The target is a bacterial HD domain-containing protein, possibly a single domain of a longer chain. Its binding site is a patch of helices and connecting loops that mixes nonpolar side chains with charged ones.

Target sequence: MKDFLVKTIPEFLLVKDEALREKCLNTWELAIKEGGWCERSILKLPFVLTELKDCPVLLVEHVRNVTQTASMIAKFFNQAYQTTEKVDEDVVIAGALLHDVGKLLEYESKDGEYAYSQRGQYVRHPAAGGILASKNGLPEMVVHIILTHSFEGDKSYQTPESYIVKTADWLNFNYLAFTYPNQMKH

Starting design, a 66-residue minibinder: QSEAGKYQEAFFRQLFFYMRYVPKGKFSKLMRLALELFDDFLNGKKSFDELLEILREKYPGIPYSI

Predicted complex (target, then binder):
């Protein structure tokens, strides 16, 4: 399973701290097990169910793209600005890798179609993902990113790391909303 | 109208409320306990009232809302 995850999402290797990387992989494995997914079915999971009509983007593609976007922003800020505190790039990358992992509990597959699971109709992925990450011992900064990356976190305290991941996620979502016909959810 | 959905908003409201009152750098223990208790609630191991009671006992100086 972990070799498959790294092959599918090579951005796991961007996490320099090996122990942190292992915890990220453990969190994805737990989500796959609890959601009843397998290697083949993970590759077919959609990015969204209702927010972007007929969106062809898969969950794995979205996770990869947000991670690349967030990583580039964090690296750029660390190079461009002379501040006393730097953005923790490993925290940003780990947060991006895990931000949507709760969707594995939020979605289900039935007869080849995807829908919200019974739990997912009422428990959104930021909460589900935060629980999964906390169970696997992710640092509080990473758990905070997961809990706050969507609209639930709009009024919460932000860190530079959480703001970067939240922004990268919305940037990718809005790009798709602008570029696909009839994609805006009313 | 599942019981879980009714309590998700309350869970986020309580969690972010606690984060405002717990000193930065020490909210990790509170956050992890709250997430563990909410997971127990989602799995039917505890009621939401039991969740709040445990948090109130462990962190009595923080105002709680239902």
């Amino acid at each position: 399973m972990k070799d498959f995850l790294v092959k599918t999402i090579p951005e796991f290797l961007l996490v320099k701290d090996e122990a942190l990387r292992e915890k990220c992989l453990n969190t994805w494995e737990l989500a796959i097990k609890e959601g009843g997914w397998c290697e083949r079915s993970i590759l077919k999971l959609p990015f969204v169910l209702t927010e972007l009509k007929d969106c062809p983007v898969l969950l794995v593609e979205h996770v990869r793209n947000v991670t690349q976007t967030a990583s580039m922003i964090a690296k750029f800020f660390n190079q461009a600005y002379q501040t006393t505190e730097k953005v923790d790039e490993d925290v940003v990358i780990a947060g991006a890798l895990l931000h949507d992992v709760g969707k594995l509990l939020e979605y289900e597959s039935k007869d080849g179609e995807y829908a919200y699971s019974q739990r997912g109709q009422y428990v959104r992925h930021p909460a589900a993902g935060g629980i999964l990450a906390s169970k696997n011992g992710l640092p509080e900064m990473v758990v905070h990113i997961i809990l706050t990356h969507s609209f639930e976190g709009d009024k919460s305290y932000q860190t530079p790391e959480s703001y970067i991941v939240k922004t990268a996620d919305w940037l990718n979502f809005n790009y798709l909303a602008f570029t696909y016909p009839n994609q805006m959810k009313h | 109208q599942s019981e879980a959905g009714k309590y998700q908003e309350a869970f986020f409201r309580q969690l972010f409320f606690y984060m405002r009152y717990v000193p930065k750098g020490k909210f990790s223990k509170l956050m992890r306990l709250a997430l563990e208790l909410f997971d127990d609630f989602l799995n039917g191991k505890k009621s939401f009232d039991e969740l709040l009671e445990i948090l109130r006992e462990k962190y009595p100086g923080i105002p709680y809302s239902i």

Every structure and binding outcome here came from a prediction model, and none was measured.

The starting design, which served as the first reference, met the site with two helices. From helix 1, Q8 hydrogen-bonded to the backbone of target R124, while F12 and F16 covered a stretch that included target L147 and E152. From helix 2, M31 and L35 also leaned on L147, and D39 formed a salt bridge with target K135. All mutations below are in the binder.

The first design combined Q1→V with L42→Y and was much less likely to bind, by the model. Q1 had made no lasting contact, whereas L42, on helix 2, had rested against target V123. A large, partly polar ring may have fitted poorly there, but the model found no reliable pose to check this against.

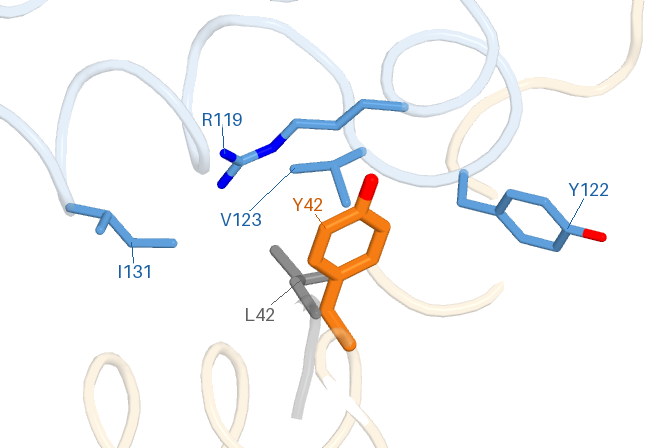
L42→Y near target R119, Y122, V123 and I131, with the old side chain gray, the new one orange and target residues blue. The close-ups each come from a single predicted structure, whose polar contacts are dashed; only those that persist from model to model count as bonds in the text.

F16→H with L35→M gave a large predicted loss, and the binder could not be placed with confidence. F16 had lain against target T148, E152 and S156, and L35 against G130, I131 and L147. Histidine is more polar than phenylalanine and methionine more flexible than leucine, so either could have loosened the packing.

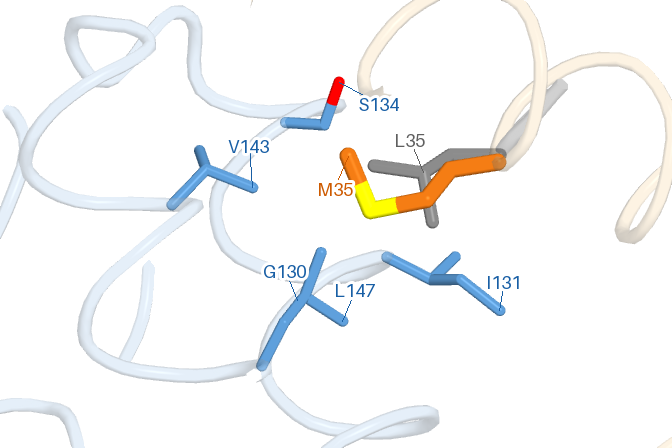
L35→M among target G130, I131, S134, V143 and L147.

S28→G and L42→H were predicted to destabilize the complex severely, leaving its geometry uncertain. Glycine removed the hydroxyl that had hydrogen-bonded to target E140, and it also tends to weaken helices. Histidine replaced the nonpolar partner of target V123 with a polar ring. Both were plausible costs.

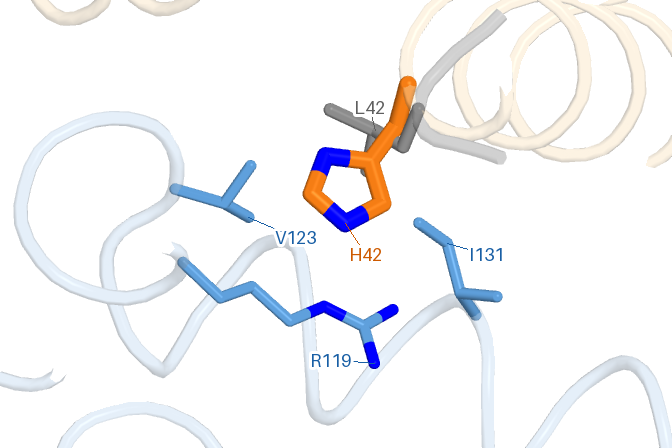
L42→H beside target R119, V123 and I131.

Next came L15→F with L42→M, a design far less likely to bind, by the model. L15, on helix 1, had only grazed target L147, and L42 had contacted V123. Both replacements were hydrophobic, so shape may have mattered more than polarity, though no dependable pose emerged.

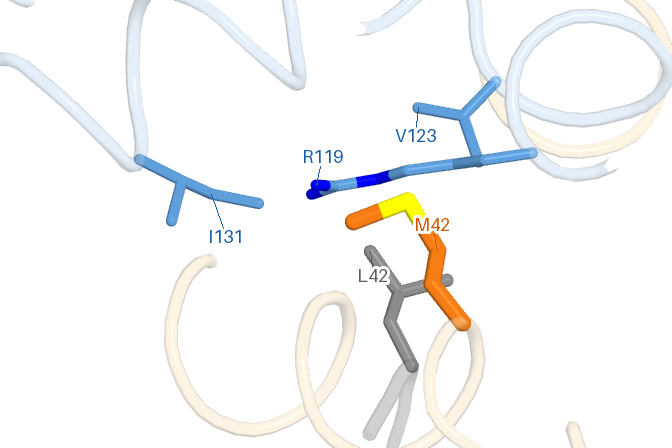
L42→M beside target R119, V123 and I131.

Q1→R with A4→V left predicted binding about the same. Near the binder's N-terminus, R1 brushed target Y122, and the larger V4 settled against the ring that alanine had hardly reached. Meanwhile, binder F12 lost its contact with target P126. The extra packing brought no net benefit, and the reference stayed as it was.

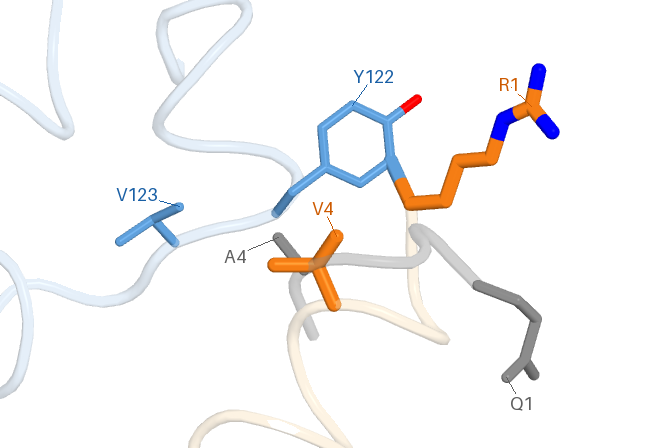
A4→V and Q1→R near target Y122 and V123, with the old binder laid onto the new pose.

For Q8→H plus F38→W, the result was a large predicted loss without a trustworthy pose. Q8 had touched target V123 and bonded to the R124 backbone, a geometry that a rigid histidine ring might not reproduce. F38, on helix 2, had just skimmed target I131, and tryptophan may have been too bulky for that spot.

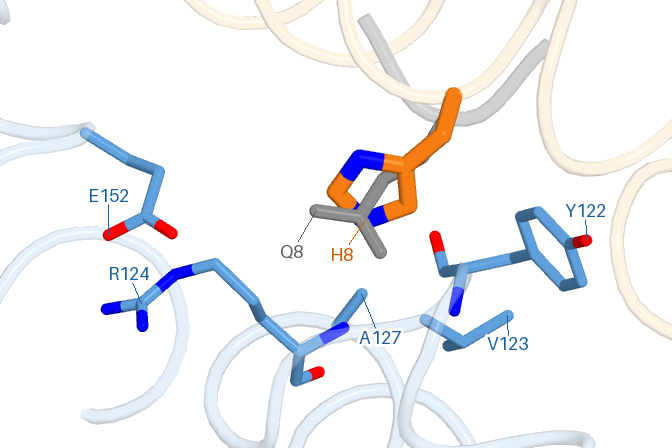
Q8→H near target Y122, V123, R124, A127 and E152.

M19→L together with F27→R was predicted to stabilize the complex greatly. Position 19, on helix 1, traded contact with target H144 for Y157. On helix 2, R27 kept the contact F27 had made with target E140 and reached Y157 too. Arginine plausibly suited this corner because its flat, positive tip can lie against a tyrosine and complement a nearby acid, although no salt bridge appeared.

Elsewhere, binder L35 gained target S134, and binder R32 lost its hydrogen bond to the target L138 backbone. Neither mutation could be credited alone, and both were carried into the new reference.

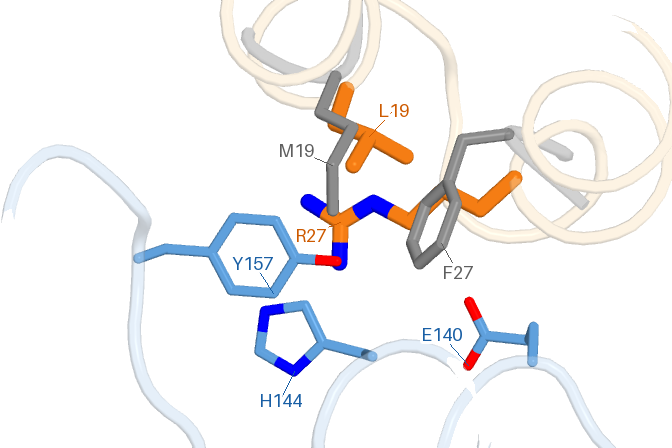
F27→R and M19→L near target E140, H144 and Y157.

The pair M31→L and R32→Y, both on helix 2, produced a large predicted loss. M31 had stretched across target E140, V143, H144 and L147, but the shorter, branched leucine retained only E140 and V143. Binder F16 picked up H144 and L147, while F12 lost target E152 and L35 lost G130.

Y32 itself gained contacts, lying against target S134, which arginine had scarcely met, and hydrogen-bonding to the backbones of L138 and E140. That made leucine's reduced reach the likelier problem.

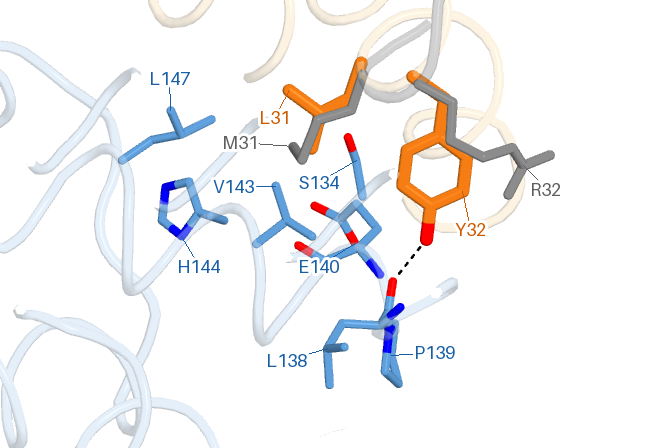
M31→L and R32→Y near target S134, L138, E140, V143, H144 and L147.

With Q8→N and R32→Y, the binder was more likely to bind, by the model. N8 preserved the hydrogen bond to the target R124 backbone, added one to E152 and nestled against V123 and R124. Its own backbone also bonded to that of target Y122. Being one carbon shorter than glutamine, asparagine may have let helix 1 sit closer, and binder A4 and F11 gained contacts with target Q121 and A127, respectively.

Y32 again bonded to the L138 and E140 backbones, with its ring against S134 and E140. Its presence in both a gain and a loss strengthened the suspicion of M31→L without proving that tyrosine helped. Both mutations joined the reference.

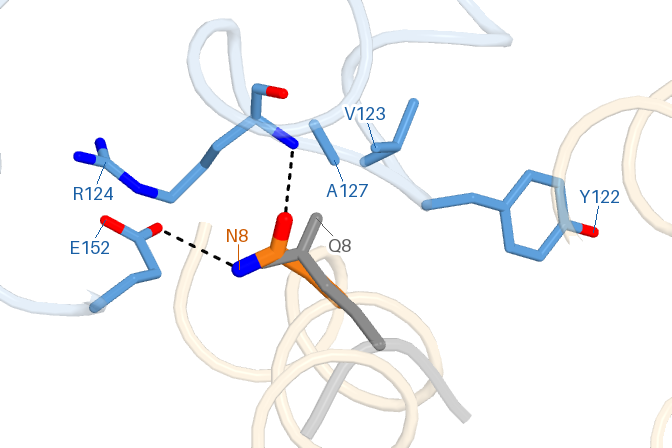
Q8→N near target Y122, V123, R124, A127 and E152.

E3→P with the reversion N8→Q was predicted to destabilize the complex. Glutamine still hydrogen-bonded to target R124 and E152, but the V123 contact and the backbone bond to Y122 disappeared, as did the A4 contact with Q121 and the F11 contact with A127. This fitted the idea that the shorter amide seated helix 1 better. However, proline gave up E3's faint contact with target Q121 and could also have disturbed the start of the helix.

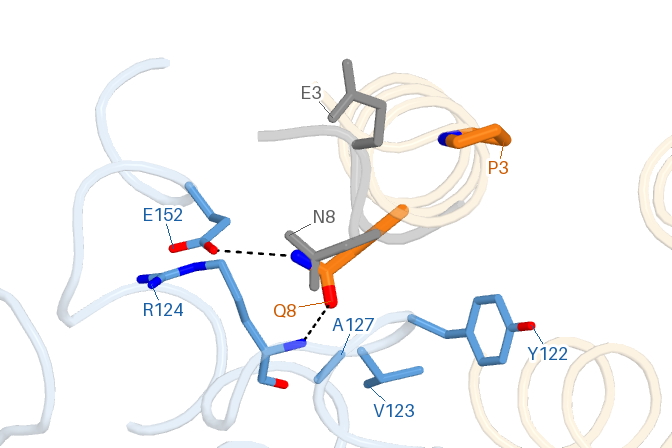
N8→Q and E3→P, with target Y122, V123, R124, A127 and E152 drawn.

F11→W and R27→K made the design much less likely to bind, by the model. Lysine still lay against target Y157, but tryptophan failed to hold the contact F11 had made with A127. Binder N8 lost its bonds to the Y122 and R124 backbones, while binder E9 and R13 met target F151. The larger ring may have nudged helix 1 out of place, though a cost from lysine could not be excluded.

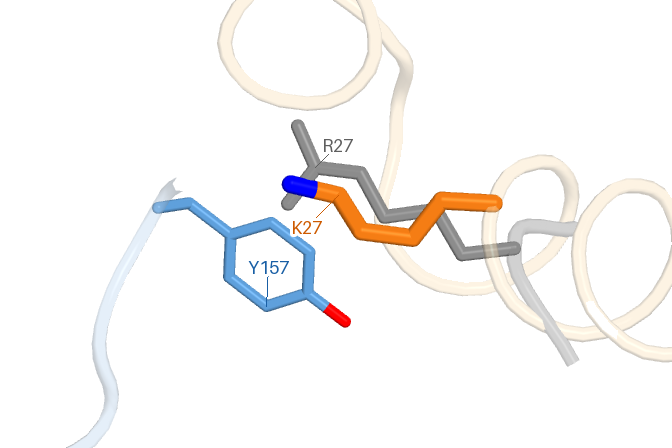
R27→K beside target Y157.

A predicted loss followed from F16→M with F38→W. M16 kept target E152, reached L147 and made a backbone hydrogen bond to S156, but gave up the ring's contacts with T148 and G153. In this reference, F38 had rested on target V123 and A127, whereas W38 only brushed V123 and I131. Binder N8 also came away from Y122 and V123. Both phenylalanines seemed to fit their surfaces better than their replacements did.

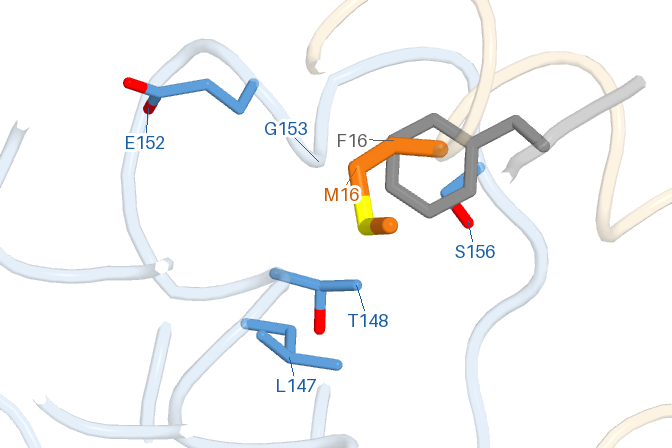
F16→M among target L147, T148, E152, G153 and S156.

L19→V with L42→M was predicted to destabilize the complex sharply, and no convincing pose remained. L19 had by then only a marginal contact with target Y157, so lost contact explained little there, although valine is less favorable in helices. Every replacement of L42, the partner of target V123, had accompanied a large predicted loss, but always alongside another mutation.

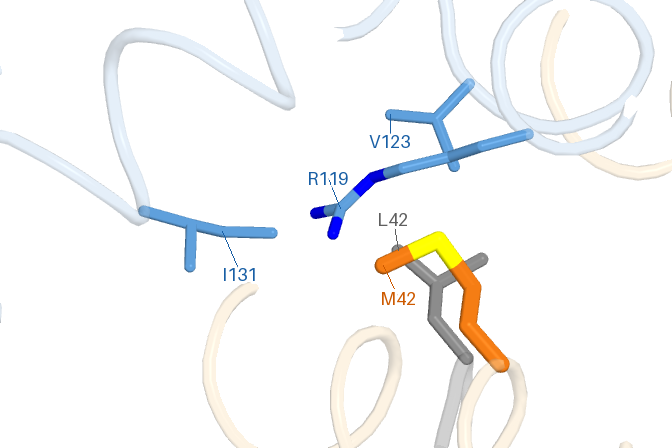
L42→M near target R119, V123 and I131.

F12→K and F38→V brought a large predicted loss, with the binder's placement unresolved. F12 had been surrounded by target P126, A127, L147 and E152. Lysine might pair with E152, but would probably have paid for burying its charge among the nonpolar residues. Valine likely fell short of the V123 and A127 surface that F38 had covered.

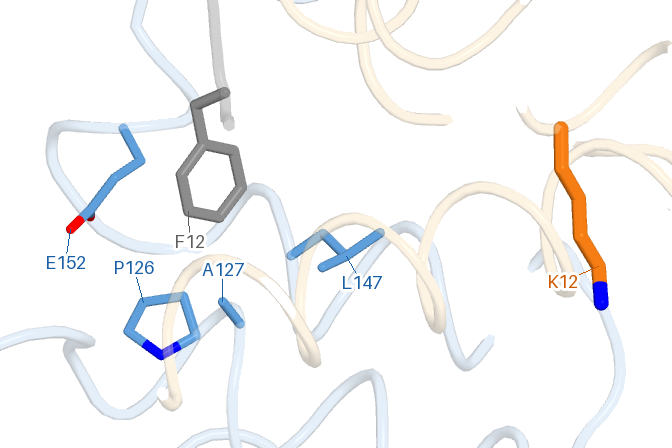
F12→K near target P126, A127, L147 and E152, with the variant laid onto the earlier design's pose.

A4→I with F11→G was far less likely to bind, by the model. A4 had touched target Q121 and shared a backbone hydrogen bond with Y122, and F11 had covered A127. Neither replacement kept a stable contact, the binder shifted, and its N8 lost the bonds to Y122 and R124. Valine had been tolerated at position 4 in an earlier background, so the missing ring and glycine's flexibility were at least as suspect as isoleucine's bulk.

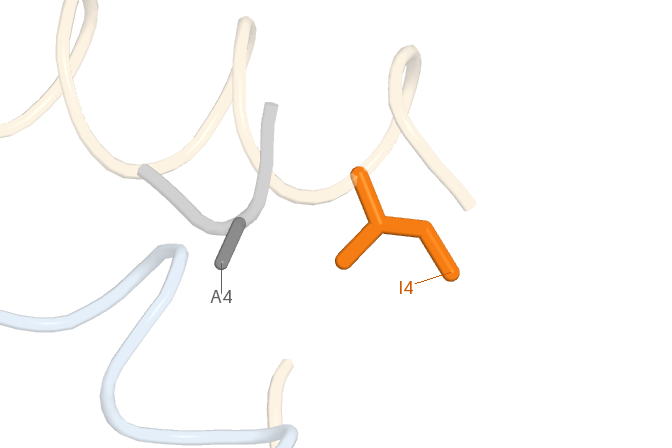
A4→I with the old binder laid onto the new pose and no target residue close enough to be drawn.

The best design overall carried Q8→N, M19→L, F27→R and R32→Y. It had a confidently modelled interface and was a large predicted gain over the start.

Final sequence: QSEAGKYNEAFFRQLFFYLRYVPKGKRSKLMYLALELFDDFLNGKKSFDELLEILREKYPGIPYSI

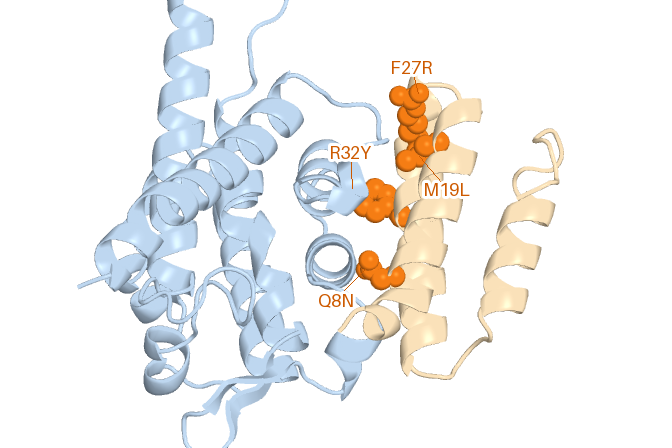
The final complex, with the target pale blue, the binder pale orange and the side chains that differ from the start as orange spheres.

Because the mutations came in pairs, the preferences of single positions remain inferences. On helix 1, the predictions favored a short amide at position 8, bonding to target R124 and E152, with phenylalanines at 11, 12 and 16 covering the surface from P126 and A127 to T148 and G153. On helix 2, they favored a long, flexible methionine at 31 across target V143, H144 and L147, leucine at 35 against G130 and I131, and F38 and L42 against V123.

Around that core, the favored design had arginine at 27 against target Y157, with leucine at 19 nearby, tyrosine at 32 bonding to the L138 and E140 backbones, and D39 paired with K135. The predictions argued against tryptophan at 11 or 38, charge at 12, a shorter side chain at 31, glycine or proline in the contacting helices, and replacing F16 or L42, even with another hydrophobic residue.